# Mutating a nanobody against the YopE regulator

The target is the YopE regulator of Yersinia enterocolitica.

Target sequence: MYSFEQAITQLFQQLSLSIPDTIEPVIGVKVGEFACHITEHPVGQILMFTLPSLDNNNEKETLLSHNIFSQDILKPILSWDEVGGHPVLWNRQPLNNLDNNSLYTQLEMLVQGAERLQTSSLISPPRSFS

Starting nanobody, numbered sequentially: DVQLVESGGGLVQPGGSLRLSCAASGFTINLYVMSWFRQAPGKEREFIGAILSPFDIPYYAVSEKGRFTISRDNSKNTLYLQMNSLRPEDTAVYYCAAWDLRSVSTGGLRGNYWGQGTLVTVSS

Predicted complex (target, then binder):
Amino acid sequence: MYSFEQAITQLFQQLSLSIPDTIEPVIGVKVGEFACHITEHPVGQILMFTLPSLDNNNEKETLLSHNIFSQDILKPILSWDEVGGHPVLWNRQPLNNLDNNSLYTQLEMLVQGAERLQTSSLISPPRSFS
Amino acid sequence: DVQLVESGGGLVQPGGSLRLSCAASGFTINLYVMSWFRQAPGKEREFIGAILSPFDIPYYAVSEKGRFTISRDNSKNTLYLQMNSLRPEDTAVYYCAAWDLRSVSTGGLRGNYWGQGTLVTVSS
Repeated sequence: MYSFEQAITQLFQQLSLSIPDTIEPVIGVKVGEFACHITEHPVGQILMFTLPSLDNNNEKETLLSHNIFSQDILKPILSWDEVGGHPVLWNRQPLNNLDNNSLYTQLEMLVQGAERLQTSSLISPPRSFS
Repeated sequence: DVQLVESGGGLVQPGGSLRLSCAASGFTINLYVMSWFRQAPGKEREFIGAILSPFDIPYYAVSEKGRFTISRDNSKNTLYLQMNSLRPEDTAVYYCAAWDLRSVSTGGLRGNYWGQGTLVTVSS
């Protein structure tokens, strides 16, 4: 059984990031230009999300086109957050089924989704983590 | 210019209640993680709780065990901390903090904008 703290520690080791003395309940990771966030919600599940900038004025129309059916549970969902007034790109998986690469894969799928929302890049640069 | 101003502190007897407020200006709180911390004399700042605005998810330090409730009012751009069953050990300066979810802070919840604090004294 993994705790959130153990899962973040494993992820940070895979990303070659310094592990904080205290694992706070919301963790930020910069992947390339994207600010990604990781938290446990609901209890027992890892939620990752980013707040994408959509380049056109058809933000709500874009939501449907990016939420096509997939059987991949890690495919990110693009949602409109009514409270925040902002699109949110997110994915979620159970904490108790993780292997060594599960959180890394979840983060990579999130970033791939964020990249597909951009109109400014046709080539994905090598990933950087910070 | 970004400002956070805490208020509502004061002297209260053990077992009593207080509600703290944190008024934000220069930004809207709906795209931020809003947090409460406290600092007793001679101690480091201690995390109390946070609310993740896009999903309205509250987080609490384990030590609070249901005595405190964090909430927000977006129309007033204000964060609240309801404190019940207060004890002398809760005596501290209480700070609010804000973390912009569109950027990554190297300090996470602690590398944010901070208010100047409001003093809570719990004493007979």

Every structure and binding effect described here is a computational prediction, not a measurement.

## Step 1: Phe55Met and Tyr59Arg

In the binder's CDR2 loop, Phe55 rests against target Leu47, Phe49, Val88 and Trp90, while Tyr59 covers target Pro25 and Val26 and hydrogen-bonds to Thr39. Is binding up, down or flat after these mutations?

Prediction: Down, so the start remains the working design. Arg59 keeps the hydrogen bond, but Met55 only grazes target Asp81. Uncovering the hydrophobic patch may explain the decline.

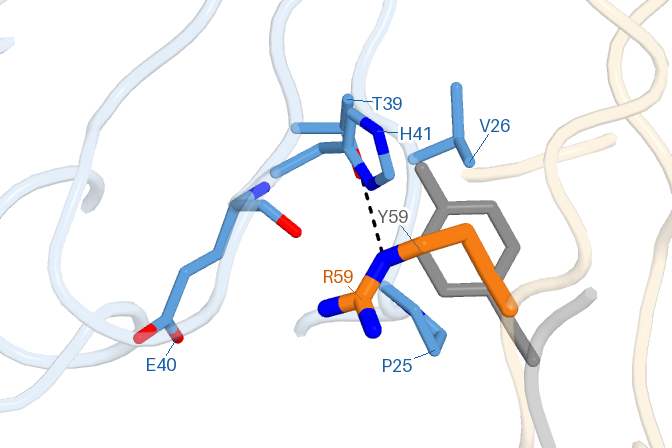
Tyr59Arg, old side chain gray and new orange, with target Pro25, Val26, Thr39 and Glu40 in blue. Only one of the repeated predictions is pictured each time, with dashes for its possible hydrogen bonds; only those that persist from model to model count as bonds in the text.

## Step 2: Leu109Arg

Leu109, in CDR3, lies against target Glu24 and Pro25, its backbone hydrogen-bonded to Glu24. Would arginine likely compromise the binder's hold?

Prediction: Yes, it likely would. Arg109 finds no steady partner despite the nearby acid. The binder shifts, and its Phe55 leaves target Leu47, Phe49 and Val88, a probable source of the cost.

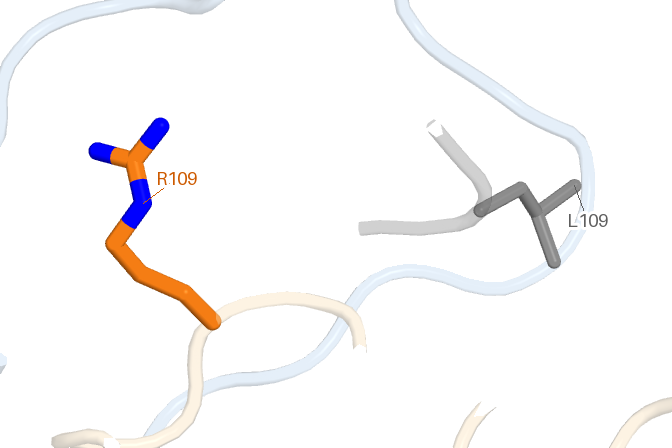
Leu109Arg, with the old binder laid onto the new pose.

## Step 3: Pro54Trp and Val104Asn

Pro54 in CDR2 touches target Asp81 and Val88; Val104 in CDR3 meets target Gly28, Val29, Lys30 and Ala35. Could these mutations weaken the interaction?

Prediction: Yes, probably severely. No reliable pose emerges. Tryptophan may be too bulky, or asparagine too polar, for its site.

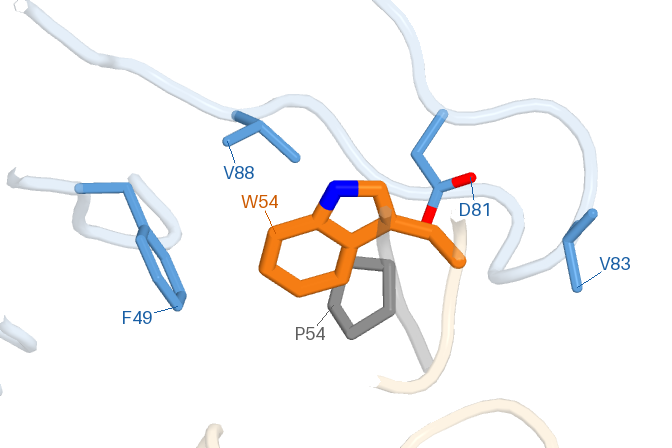
Pro54Trp with target Phe49, Asp81, Val83 and Val88.

## Step 4: Asn30Leu, Leu52Tyr, Tyr59Trp and Val104Met

Asn30 in CDR1 touches target Gly84, and Leu52 in CDR2 touches target Phe49. Tyr59 bonds to target Thr39, and Val104 sits over target Gly28. Do these mutations disrupt association?

Prediction: Yes, greatly. Trp59 lacks the hydroxyl and loses the bond to target Thr39, while Met104 loses target Gly28 and Val29. The larger side chains may fit these strands poorly, though none is tested alone.

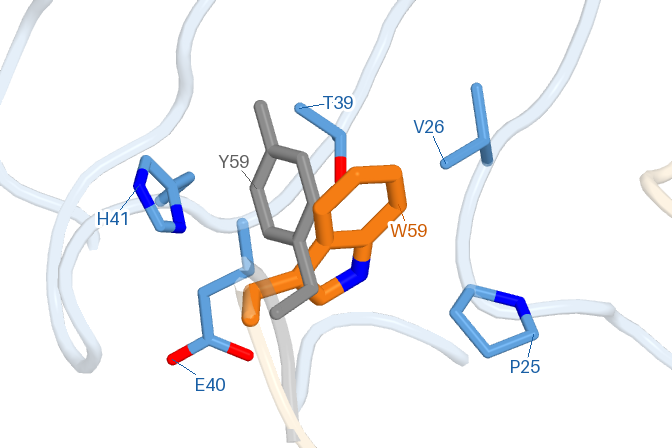
Tyr59Trp with target Pro25, Val26, Thr39 and His41, the old binder overlaid on the new pose.

## Step 5: Ile57Leu, Leu101Gln, Arg102Leu and Gly107Lys

Ile57 in CDR2 contacts target His41. In CDR3, Leu101 meets target His37 and Phe49, Arg102 meets target Leu51, and Gly107 brushes target Glu24. Does this set compromise recognition?

Prediction: Yes, severely. The binder cannot be placed with confidence. Putting polar glutamine against an aromatic surface is one possible cause among several.

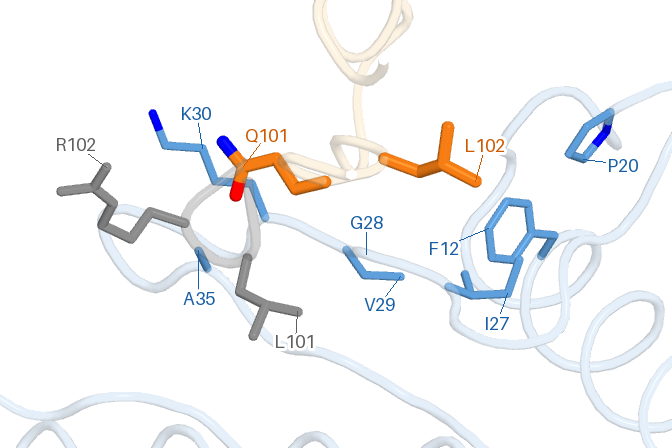
Arg102Leu and Leu101Gln with target Gly28, Val29, Lys30 and Ala35, the old binder overlaid on the new pose.

## Step 6: Ser103Thr

Ser103 in CDR3 skims target Ala35 and His37. Should we expect threonine to boost binding?

Prediction: No, expect little change. Threonine sits just as lightly, so its extra methyl apparently adds little. Binder Arg110 loses its salt bridge to target Glu24 without evident cost.

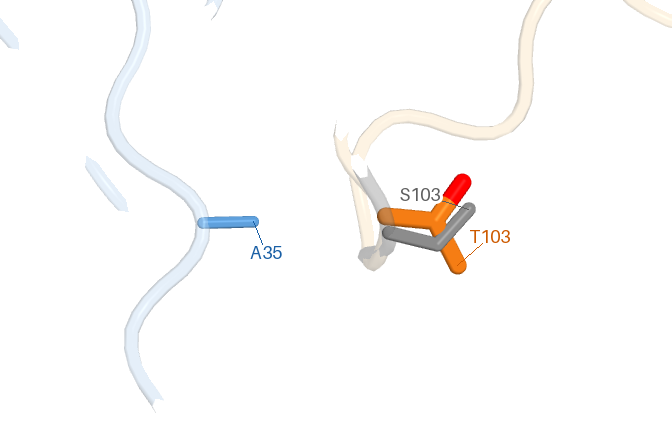
Ser103Thr with target Ala35.

## Step 7: Arg102Phe and Leu109Arg

Still in the starting design, Arg102 leans on target Leu51, and Leu109 on target Glu24 and Pro25. Up, down or flat: where does binding go?

Prediction: Down. Phe102 adds contact with target His86, and Arg109 forms a salt bridge with target Glu24. Losing leucine's packing and backbone bond, along with some CDR1 contacts, may outweigh those gains.

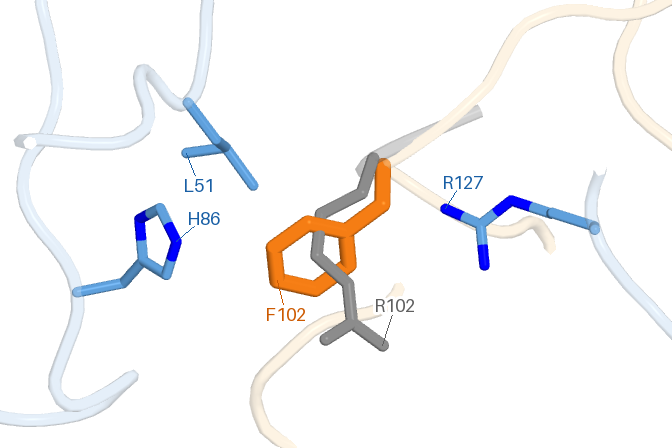
Arg102Phe with target Leu51, His86 and Arg127.

## Step 8: Asn30Ser, Trp99Arg, Leu109Arg and Arg110Gly

Asn30 touches target Gly84. In CDR3, Trp99 covers target Val26, Gly28 and His37, while Leu109 and Arg110 engage target Glu24. Would these mutations likely compromise the hold?

Prediction: Unlikely; it would probably tighten, and this becomes the working design. Arg99 hydrogen-bonds to target His37 and the Val26 backbone, and Gly110's backbone bonds to target Glu24. Ser30 and Arg109 make only glancing contact. The new polar bonds may more than replace the lost packing, but no single mutation can take the credit.

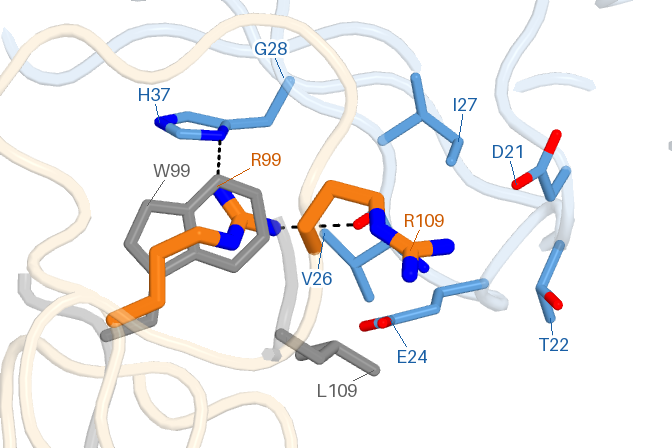
Trp99Arg and Leu109Arg with target Asp21, Glu24, Val26 and His37.

## Step 9: Ser105Asp and Arg109Leu

In the working design's CDR3, Ser105 grazes target Gly28, and Arg109 brushes the target loop around Glu24. Could this pair weaken the interaction?

Prediction: Unlikely; it should stay similar, and the pair is not kept. Leu109 regains its earlier contacts, while Asp105 has no steady partner. Binder Gly107 loses a backbone bond to target Gly28, so gains and losses may cancel.

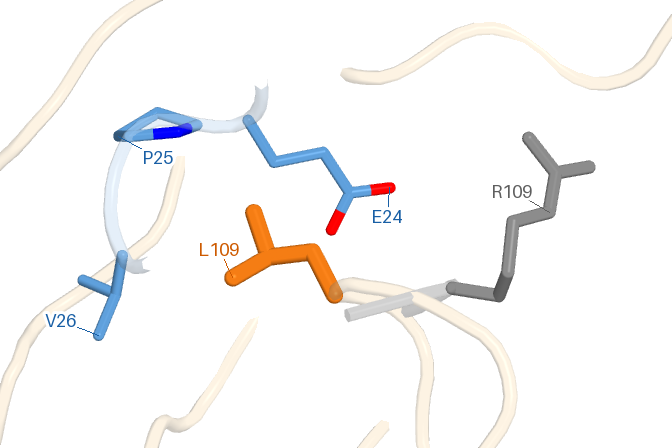
Arg109Leu with target Glu24, Pro25 and Val26, the old binder overlaid on the new pose.

## Step 10: Ser53Trp and Arg99Pro

Ser53 in CDR2 lightly touches target Asp81 and Val83; Arg99 bonds to target Val26 and His37. Do these mutations disrupt association?

Prediction: Yes, drastically, leaving no trustworthy pose. Proline cannot supply arginine's hydrogen bonds and may distort CDR3, while tryptophan may crowd CDR2.

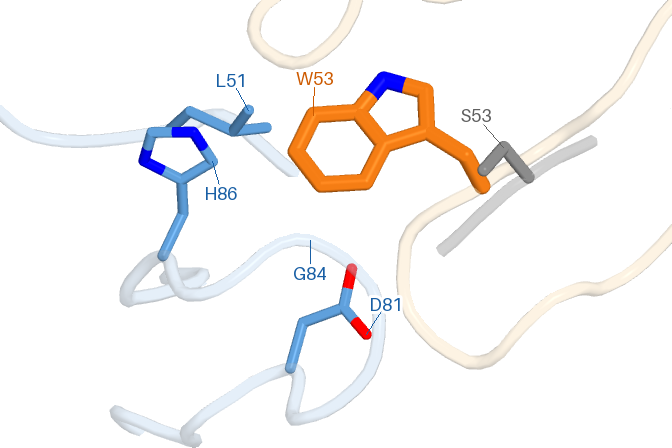
Ser53Trp with target Leu51, Asp81, Gly84 and His86.

## Step 11: Ser103Gly and Gly108Ser

In CDR3, Ser103 just reaches target Ala35, and Gly108 skims target Glu24, Val26 and Gly28. Should we expect a boost?

Prediction: No, expect about the same binding, and neither mutation is kept. Gly103 stays marginal and Ser108 has no lasting contact, suggesting that these positions bear little load.

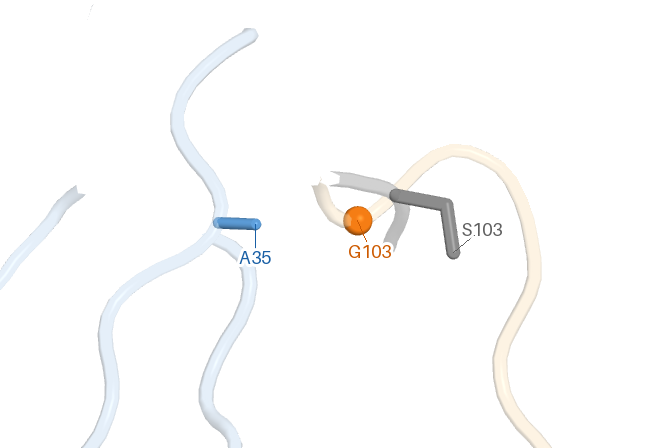
Ser103Gly with target Ala35.

## Step 12: Phe55Tyr and Arg102Trp

Phe55 lies against target Leu47 and Phe49; Arg102 now only brushes target Ala35, Leu51 and His86. Does this pair compromise recognition?

Prediction: Yes, severely, and the pose is too uncertain to interpret. A hydroxyl may be costly to bury in the hydrophobic patch, or tryptophan may not fit.

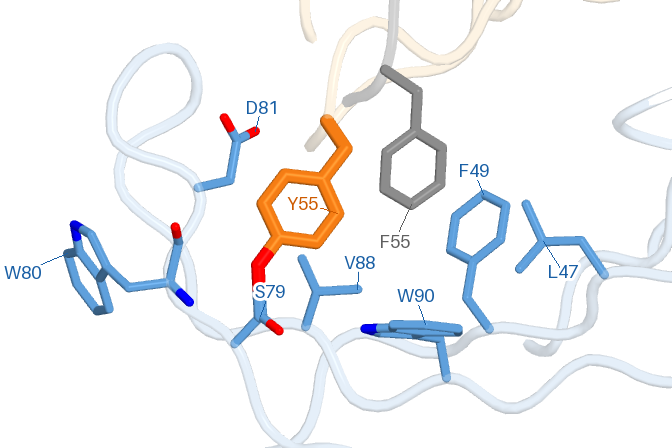
Phe55Tyr with target Leu47, Phe49, Val88 and Trp90.

## Step 13: Gly110Arg

Gly110's backbone hydrogen-bonds to target Glu24. Is binding up, down or flat with arginine restored?

Prediction: Flat, and glycine stays. Arg110 makes no steady contact, so the backbone bond seems dispensable. Arg110Gly is therefore unlikely to explain the gain in step 8.

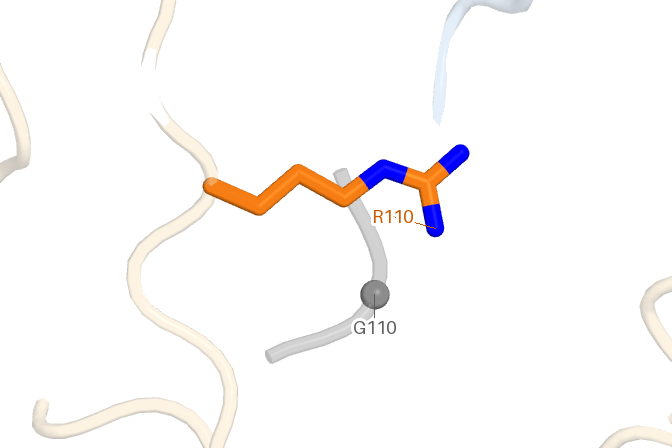
Gly110Arg, with the old binder laid onto the new pose.

## Step 14: Pro54Ile and Gly108Ser

Pro54 now rests on target Asp81 alone, and Gly108 grazes the target around Val26. Would these mutations likely compromise the hold?

Prediction: Unlikely; it would probably tighten, and both join the working design. Ile54 contacts target Asp81 and Val88, while Ser108 has no steady partner. Binder Ser30 gains hydrogen bonds to target Asp81 and the Gly84 backbone. Isoleucine's branched hydrocarbon plausibly suits the edge of the hydrophobic patch, though it is not tested alone.

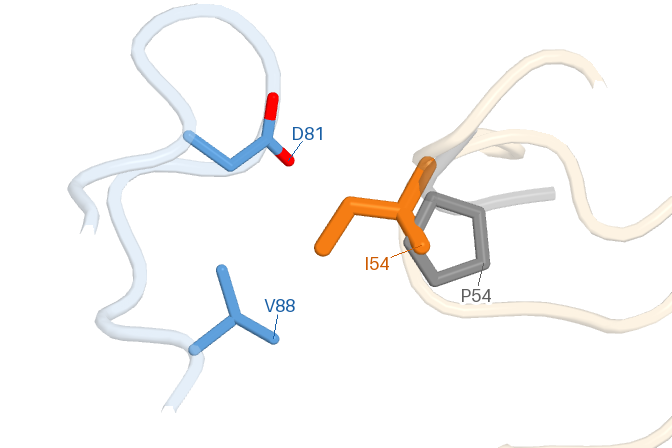
Pro54Ile with target Asp81 and Val88.

## Step 15: Asn112Asp

Asn112, late in CDR3, has no stable contact with the target. Could a negative charge here weaken the interaction?

Prediction: Unlikely; it should stay similar, and asparagine remains. Asp112 also finds no target partner, probably because this position lies outside the interface.

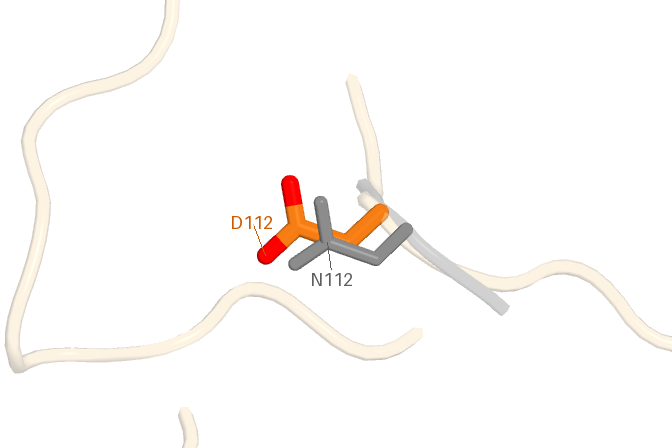
Asn112Asp in close-up.

## Step 16: Ser53Val

Ser53 now makes no steady target contact, though its CDR2 neighbours do. Does valine disrupt association?

Prediction: No, association is promoted, and Val53 enters the working design. It makes no steady contact either, so direct packing does not explain the gain. Binder Phe55 regains target Trp90, hinting that valine helps shape the loop.

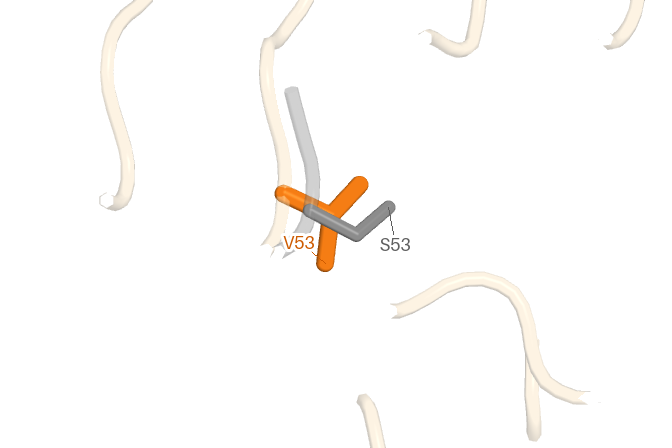
Ser53Val in close-up.

## Step 17: Leu31Ala and Val104Arg

Leu31 in CDR1 contacts target Leu51, Gly84 and His86; Val104 nestles against target Gly28, Val29, Lys30 and Ala35. Should we expect this pair to boost binding?

Prediction: No, expect a decline. Ala31 retains only target His86. Arg104 hydrogen-bonds to target Ser130 but brings its positive charge close to target Lys30. Lost packing and repulsion probably both contribute.

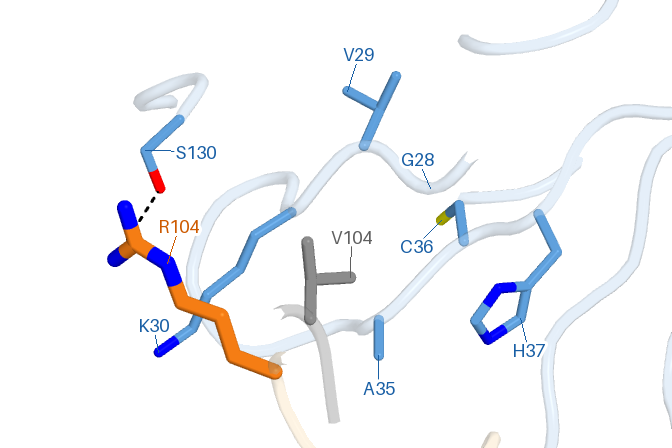
Val104Arg with target Gly28, Val29, Lys30, Ala35 and Ser130.

## What the target asks of a binder

The best design is that of step 16, predicted to bind far better than the start, with a confidently modelled interface. It carries Asn30Ser, Ser53Val, Pro54Ile, Trp99Arg, Gly108Ser, Leu109Arg and Arg110Gly.

Final sequence: DVQLVESGGGLVQPGGSLRLSCAASGFTISLYVMSWFRQAPGKEREFIGAILVIFDIPYYAVSEKGRFTISRDNSKNTLYLQMNSLRPEDTAVYYCAARDLRSVSTGSRGGNYWGQGTLVTVSS

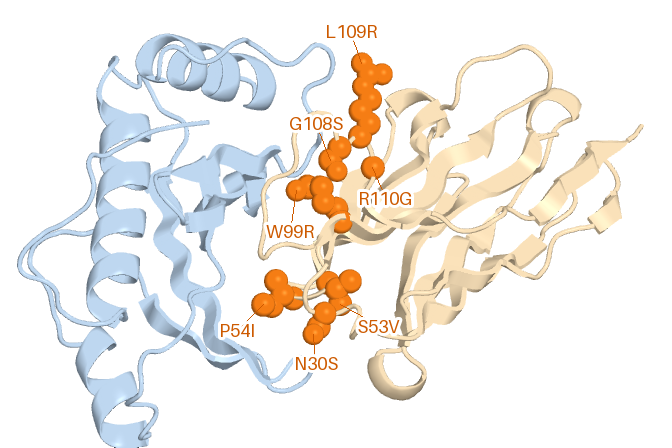
The final complex, target pale blue and binder pale orange, with side chains that differ from the start as orange spheres.

The predictions favor hydrophobic side chains of fitting size on the target's strands: binder Phe55 on the patch formed by target Leu47, Phe49, Val88 and Trp90, with binder Ile54 alongside and Val53 perhaps supporting the loop. Binder Leu31, Leu52 and Leu101 extend that packing, and compact Val104 suits the surface around target Gly28.

They also favor well-placed polar groups: binder Tyr59 bonding to target Thr39, binder Ser30 to target Asp81 and Gly84, and binder Arg99 to the target's Val26 backbone, with a salt bridge to Glu24 in the final model. Binder positions 103, 108, 110 and 112 tolerate the changes tried, while the preference at 109 seems to depend on its surroundings.

The predictions disfavor designs with tryptophan at binder position 53 or 54, a replacement for Phe55 or Tyr59, proline at 99, glutamine at 101, or a long or polar side chain at 104. Each of these warnings comes from combined mutations, so the individual blame remains an inference.